# A nanobody against an ArnR1-like winged helix-turn-helix protein

The starting design is a 122-residue nanobody that sits, chiefly through its CDR3 loop, against an ArnR1-like winged helix-turn-helix domain-containing protein from the TACK group. All structures and binding effects described here are computed predictions, and none has been measured.

Target sequence: MMEEQLKVLKAMSEITSRVDMNTFAHKVGIDTSQTLQCMQELVSSGFIKKVGGGYAITKKGQIILKAIKPLQKENEFHFYTGLGKPTGFSAESLKDFYEIVKRVAPESLDFHLYRGDFENWSIAVLKDATIAKEIASLKVECIKGEELRQRILKAIATRYGF

Starting nanobody: DVQLVESGGGLVQPGGSLRLSCAASGFTSSVNFMGWFRQAPGKEREFIGAINLKDGTTWYAYSEKGRFTISRDNSKNTLYLQMNSLRPEDTAVYYCAASRHRQGFEEYYSYWGQGTLVTVSS

In silico complex, binder last:
């Protein structure tokens, strides 16, 4: 999803009353024709749908909105490769977490999995015992490295519809 | 000012049990978590587990699951670490600590006790 489409979707989720297209576009911070194009693309991609005289956010749209929602500072995930060895990557949302898992050193994934950090974070912050259990099973299977990366990414994508 | 004082350390035989206490005072609204760390000779300080001060939930480093239990007495503002089935490898200085942040890395813990020594030996 392109950044402008996300801005439009986010703005749609925040409106509480009917607004005209020019007012909405101004709120989003892009011109009216670009706003309309983004809305057509969001419909085409299934994130919103036309209903009556307006638009509604679909289940697919709500999943993405949840994934980009900022975490409270205390609940951010800071990636390490070992004790005292921070990577400098910090996940400020579930989407950030997913994107960082794609690119962080595989040693960081090993470190956090086998320390129990991913499982504990999934339960306490994501409130998702199902994903936590799936992640924990990777320890039992002794999965490491790039295979671990792919298994974590698949688990998150399947669970949250990425 | 936040103050943390550990007690209850000592010499214990392998297979034994020990309960550590941490008396806490001076908390501000910015302290969200209390936890236990330990440092064995020649090793880095490692996280044992923590408790969320708001809802009482606990979590542990995976390696300590099942032998150690964290609990809190809110009326006395005291944190406990119950250690069972102790092994020589558990010999360490044990620290009580407090943090704003959830993750169990010492860099995120702003307040520390002076530590209490636990020795597991026959």
């Amino acid at each position: 999803m392109m950044e402008e489409q996300l801005k439009v979707l986010k703005a749609m989720s925040e409106i509480t009353s009917r607004v005209d297209m020019n007012t909405f576009a101004h709120k989003v911070g892009i011109d009216t024709s670009q706003t309309l194009q983004c809305m057509q693309e969001l419909v085409s991609s299934g994130f919103i749908k036309k209903v009556g005289g307006g638009y509604a956010i679909t289940k697919k749209g709500q999943i993405i909105l949840k994934a980009i929602k900022p975490l409270q500072k205390e609940n951010e995930f800071h990636f390490y490769t070992g004790l005292g060895k921070p990577t400098g990557f910090s996940a400020e949302s579930l989407k950030d977490f997913y994107e960082i898992v794609k690119r962080v050193a595989p040693e960081s994934l090993d470190f956090h999995l086998y320390r129990g950090d991913f499982e504990n974070w999934s339960i306490a912050v994501l409130k998702d015992a199902t994903i936590a259990k799936e992640i924990a099973s990777l320890k039992v299977e002794c999965i490491k490295g790039e295979e671990l990366r792919q298994r974590i990414l698949k688990a998150i994508a399947t669970r949250y519809g990425f | 000012d936040v103050q943390l004082v550990e007690s209850g350390g000592g010499l214990v035989q392998p297979g034994g049990s020990l309960r550590l206490s941490c008396a806490a005072s001076g908390f501000t609204s910015s302290v969200n978590f209390m936890g236990w760390f330990r440092q064995a000779p020649g090793k880095e300080r490692e996280f044992i587990g923590a408790i969320n001060l708001k809802d009482g939930t606990t979590w542990y480093a995976y390696s300590e699951k099942g032998r150690f239990t964290i609990s809190r007495d809110n009326s006395k503002n005291t944190l406990y670490l119950q250690m069972n089935s102790l092994r020589p490898e558990d010999t360490a200085v044990y620290y009580c600590a407090a943090s704003r942040h959830r993750q169990g890395f010492e860099e995120y813990y702003s307040y520390w006790g002076q530590g209490t020594l636990v020795t597991v030996s026959s």

Numbering is sequential along each chain and follows no antibody scheme. In CDR3, R102 pairs its backbone with that of target E74, Q103 lies against target F77 and H78, and F105 settles among target Y80, L83, F111, H112 and R115. Binder E107 and Y108 also meet target Y80. Outside the loop, binder E44 touches target L83, W59 and Y60 engage target N120, and Y62 forms a backbone hydrogen bond with target R115.

## CDR3 and the target surface around Y80

The first candidate, R100K+E107D, is superior by the score and becomes the parent sequence. Binder position 100 only grazes target E74 with either side chain. The shorter acid at 107 keeps its contact with target Y80, adds L83 and hydrogen-bonds to the backbone of G84. The pose also shifts: binder E44 leaves target L83 for a salt bridge with R115, and binder W59 moves from target N120 to A124. The new contacts make D107 the likelier contributor, although neither replacement is tested alone.

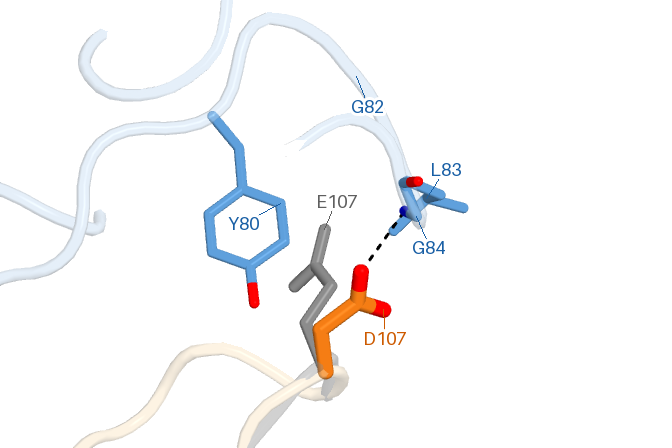
E107D beside target Y80, L83 and G84, with the old binder laid onto the new pose, the old side chain gray, the new one orange and target residues blue. The close-ups each come from a single predicted structure, whose polar contacts are dashed; the text counts only contacts that most of the models share.

E106D+D107I is computed to be strongly unfavorable. In the parent sequence, E106 touches target L83 and forms a salt bridge with R115. A shorter acid may struggle to span that gap, and isoleucine cannot supply the side-chain hydrogen bond to target G84. The candidate has no reliable placement, so both explanations rest on the old contacts.

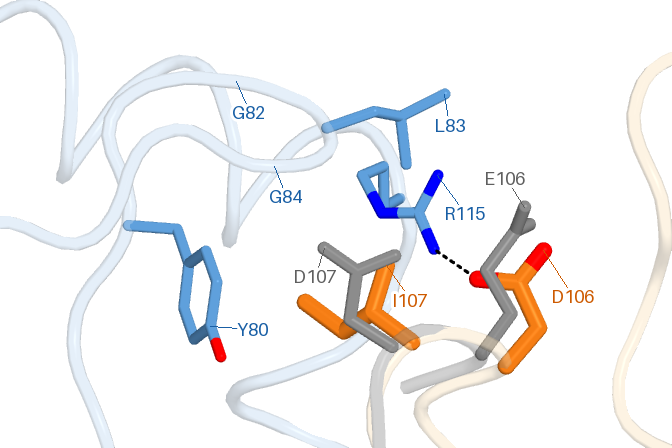
E106D+D107I with target Y80, L83, G84 and R115.

With H101Y+F105R, the modelled interface deteriorates sharply, and no dependable pose emerges. Binder H101 only brushes target K73 and E74, whereas F105 is surrounded by target Y80, L83, F111, H112 and D117. Burying a charge among these largely aromatic and aliphatic neighbors is plausibly costly, even with an aspartate nearby.

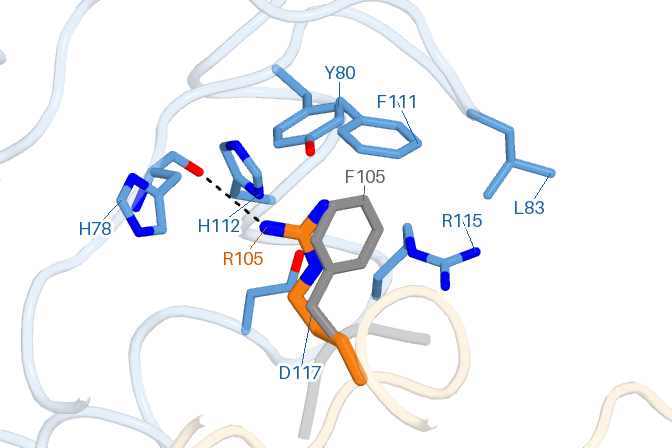
F105R among target Y80, L83, F111, H112 and D117.

F105G+D107R is far inferior by the score, and its binding geometry is uncertain. Glycine removes the ring that occupies the site beside target F111, while arginine puts a long cation where a short anion meets the target backbone. Either replacement could account for the loss.

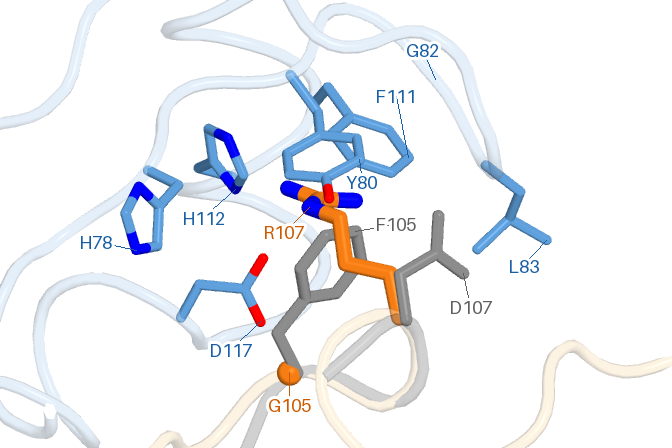
F105G+D107R laid onto the parent pose, near target Y80, L83 and F111.

## CDR1 and CDR3 along target residues 74 to 84

F33Y+Q103L is predicted to be strongly deleterious, leaving no trustworthy pose. In the parent sequence, F33 of CDR1 rests against target E74, and Q103 hydrogen-bonds to the backbone of target E76. Leucine lacks the amide for that bond and may leave a backbone polar group unsatisfied. The effect of the added hydroxyl at 33 cannot be separated from this.

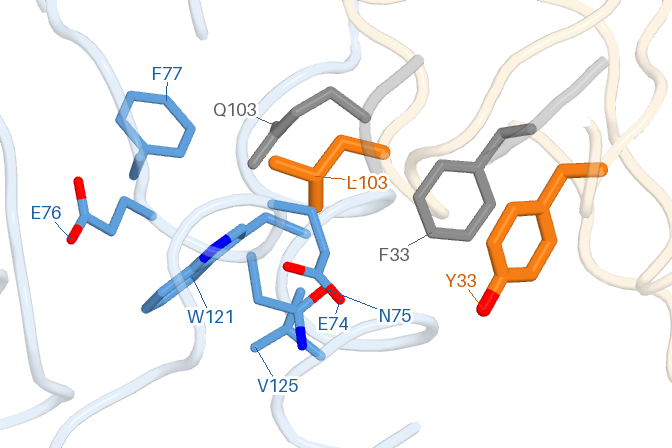
F33Y+Q103L with target E74, N75, E76 and F77.

F105M+D107Y is expected to hurt. Methionine touches target F77 and D117 but gives up the phenylalanine's contacts with Y80, L83, F111 and H112. The new tyrosine takes over much of that surface, lying against target Y80, L83 and F111 and hydrogen-bonding to H112 and D117. The bond to target G84 disappears, however, and binder E106 loses target L83. Covering the same patch from another loop position apparently does not compensate.

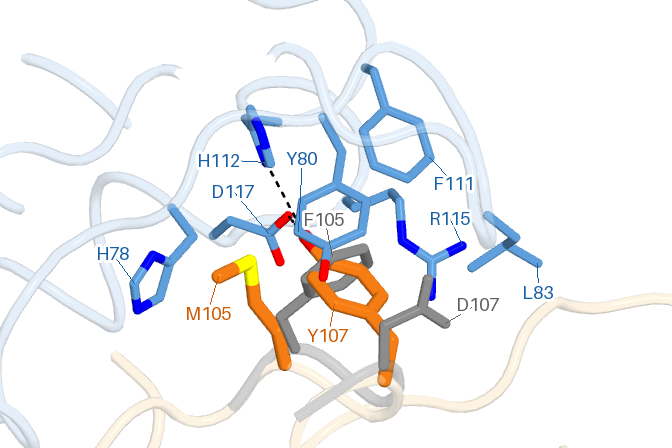
F105M+D107Y with target Y80, L83, F111, H112 and D117.

For E106F+Y108H, the computed result is highly unfavorable, and the nanobody cannot be placed with confidence. Phenylalanine cannot preserve the salt bridge from binder E106 to target R115. Histidine is shorter than Y108, which lies against target H78 and Y80 and hydrogen-bonds to the H78 backbone. The loop may therefore lose polar anchoring at both positions.

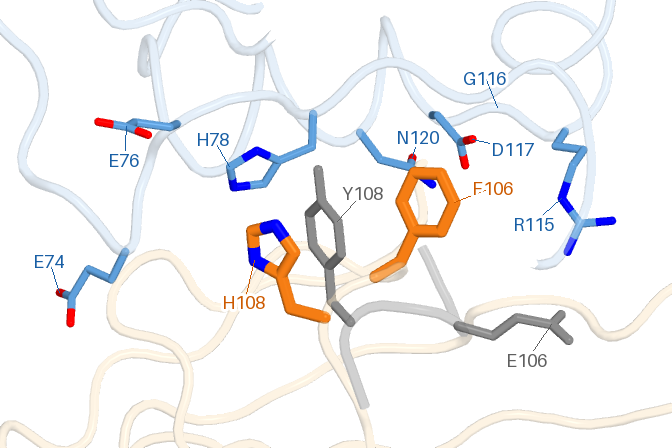
E106F+Y108H laid onto the parent pose, with target H78, R115 and D117.

F33Y+Y108F is inferior by the score. Both rings keep their neighbors, Y33 against target E74 and F108 against target H78 and Y80, but the hydrogen bond from 108 goes with its hydroxyl. Binder Q103 switches from the backbone of target E76 to that of H78, while binder N32 and F105 lose their respective links to target E74 and H112. The Y108 hydroxyl thus seems useful. Because Y33 permits a defined pose here, Q103L also becomes the stronger suspect in the earlier pairing.

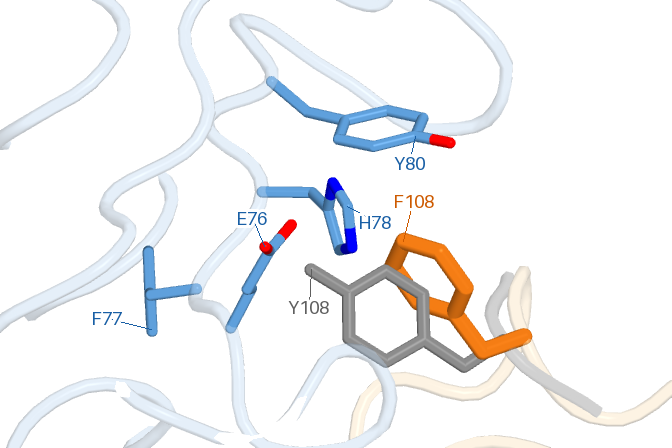
Y108F beside target E76, F77, H78 and Y80.

The modelled interface also deteriorates with N32K+D107N. Lysine turns the hydrogen bond between binder position 32 and target E74 into a salt bridge. Asparagine stays against target Y80 and L83 but loses the bond to G84. A carboxylate may suit that backbone better than an amide of similar size, and the new ion pair may not repay the cost of shedding water.

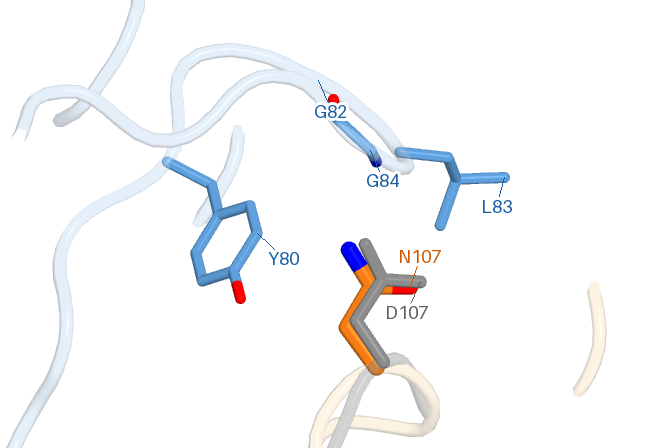
D107N beside target Y80, G82, L83 and G84.

F33N+K100R is expected to hurt badly and yields no credible pose. Arginine at 100 simply restores the starting residue, which, like lysine, makes only glancing contact with target E74. Suspicion falls more on binder position 33, where a small amide replaces the ring lying against that same glutamate.

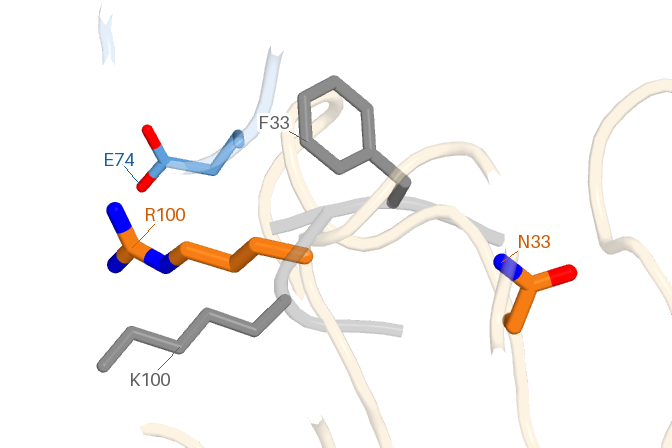
F33N+K100R with target E74.

Q103Y+D107V is computed to be very unfavorable, with no settled orientation on the target. Both original side chains hydrogen-bond to the target backbone, Q103 at E76 and D107 at G84. Tyrosine probably cannot reproduce the glutamine's geometry, and valine has no polar side-chain group to offer.

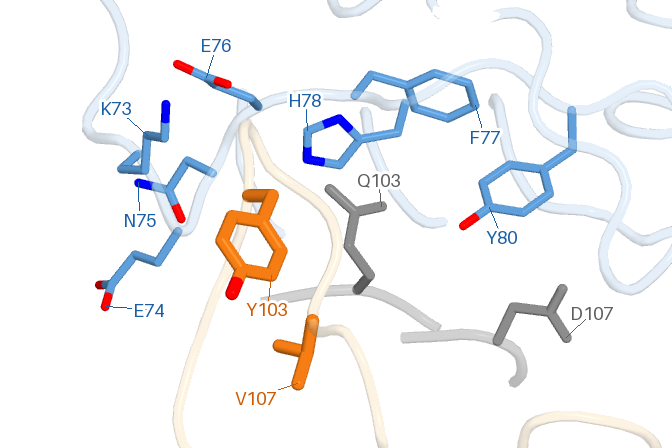
Q103Y+D107V laid onto the parent pose, with target E76, F77, H78 and Y80.

F33H+R102A is predicted to be severely deleterious, and its pose is unresolved. Besides its backbone bond, R102 in the parent sequence forms a salt bridge with target E74, hydrogen-bonds to N75 and lies against A124 and V125. Alanine could keep the backbone bond but little else, and histidine makes position 33 smaller and more polar.

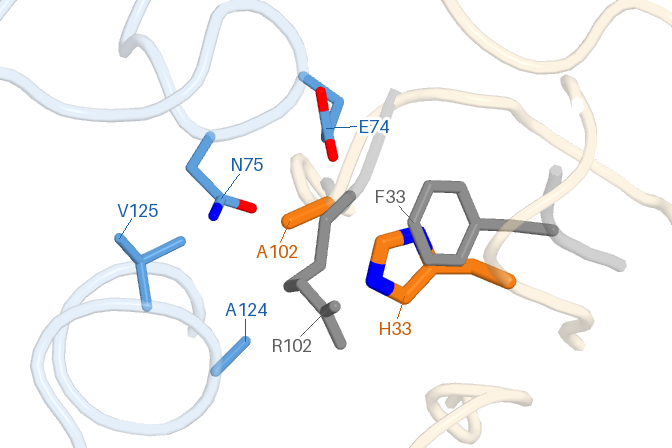
F33H+R102A with target E74, N75, A124 and V125.

F33H+Y108N is much inferior by the score. In a shifted pose, H33 has no persistent target contact and N108 only skims target H78. Binder K100 and H101 move against target E74, but the N32 hydrogen bond to it is lost, as is the salt bridge from binder E44 to target R115. The original rings may help hold the nanobody in register.

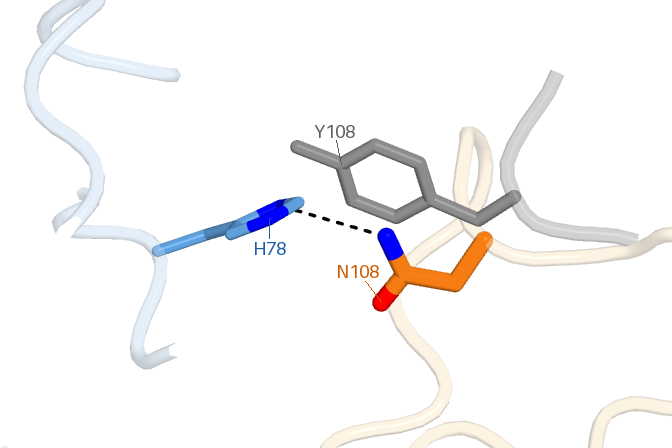
Y108N near target H78, with the old binder laid onto the new pose.

## CDR3 and the target helices bearing F111 and W121

R102F+F105L is predicted to be beneficial, and both replacements join K100 and D107 in the parent sequence. F102 keeps the backbone bond to target E74 and the contacts with A124 and V125, trading arginine's polar links for contact with N120 and W121. An aromatic ring plausibly suits this largely nonpolar helical face. L105 stays against target Y80 and F111 and meets R115, relinquishing L83, H112 and D117.

The pose shifts as well. Binder D55 gains a salt bridge with target K127, W59 regains target N120, and E44 returns from target R115 to L83, while N32 loses its bond to target E74. The predicted gain belongs to the pair and this rearrangement together.

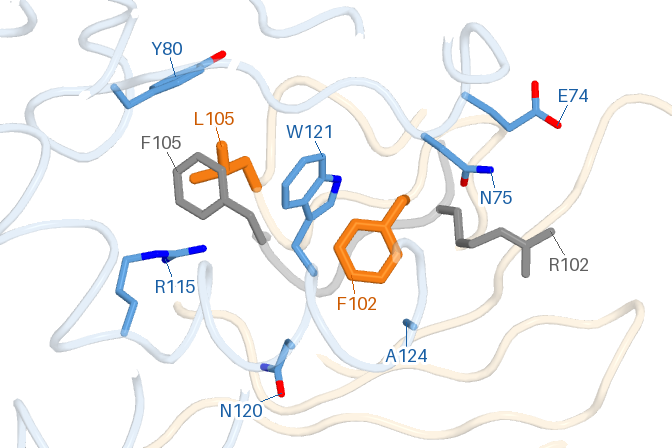
R102F+F105L with target E74, Y80, R115, N120, W121 and A124.

Against this new parent sequence, F33N+F102L is computed to be strongly unfavorable. Leucine makes only marginal contact with target E74, N75, A124 and V125, losing N120, W121 and the backbone bond. N33 loses even the light touch of F33 on target N75. Hydrophobicity alone seems insufficient at 102, although removing the ring at 33 may also disturb the loops.

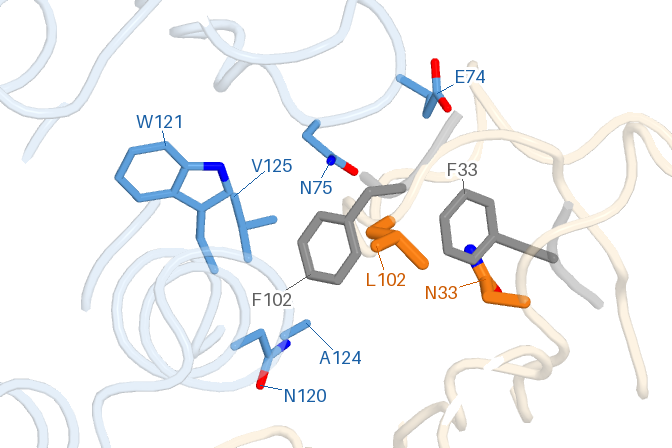
F33N+F102L with target E74, N75, N120, W121, A124 and V125.

With L105P+D107F, the modelled interface deteriorates greatly, and no convincing pose remains. Proline restricts the backbone and is unlikely to reach target Y80, F111 and R115 as leucine does. Binder D107, which now hydrogen-bonds to target Y80, gives way to a bulky ring that cannot make that bond.

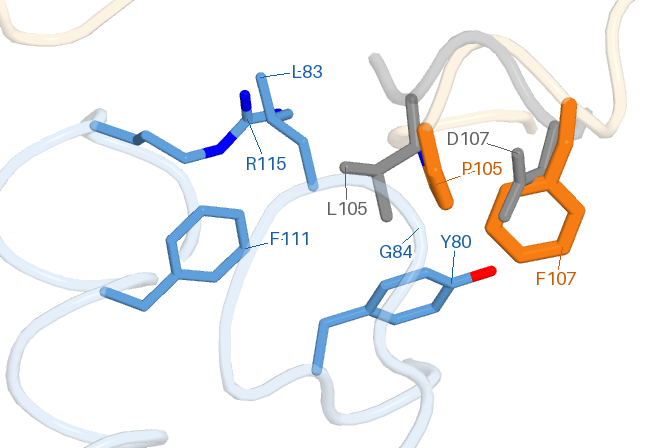
L105P+D107F laid onto the parent pose, with target Y80, L83, F111 and R115.

## The interface as a whole

The best design carries R100K+R102F+F105L+E107D. It is far superior to the starting design by the score, and its interface is predicted with moderate confidence.

Final nanobody: DVQLVESGGGLVQPGGSLRLSCAASGFTSSVNFMGWFRQAPGKEREFIGAINLKDGTTWYAYSEKGRFTISRDNSKNTLYLQMNSLRPEDTAVYYCAASKHFQGLEDYYSYWGQGTLVTVSS

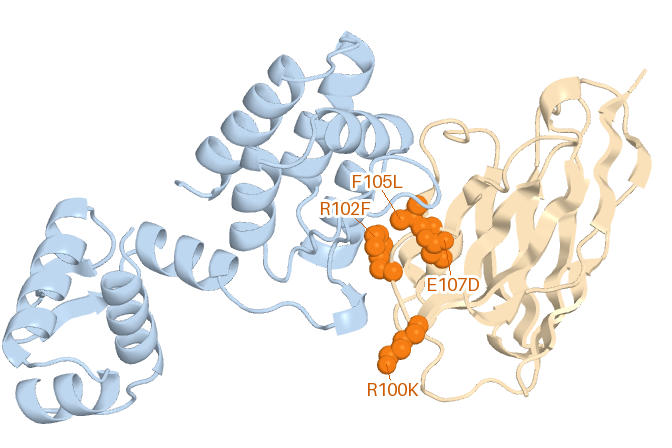
The final complex, with the target pale blue, the binder pale orange and the side chains that differ from the start as orange spheres.

The predictions favor an interface carried by binder positions 102 to 108, supported by E44, D55, W59, Y60 and Y62. At 102 they favor a large side chain that reaches target A124 and V125 while the backbone pairs with E74, and phenylalanine extends that contact to W121. At 105 they favor leucine or phenylalanine against target Y80 and F111. Around these nonpolar contacts they prefer specific polar groups: glutamine at 103 for the target backbone, glutamate retained at 106, aspartate at 107 beside target Y80, and tyrosine at 108 to cover and hydrogen-bond to target H78.

Because all replacements come in pairs, preferences at single positions remain inferences. With that limit, the predictions argue against alanine or leucine at 102, against arginine, glycine, proline or methionine at 105, and against giving up the acid at 107 or the hydrogen-bonding groups at 103 and 108. They also favor keeping phenylalanine at 33, although its slight contact in the final complex does not explain why.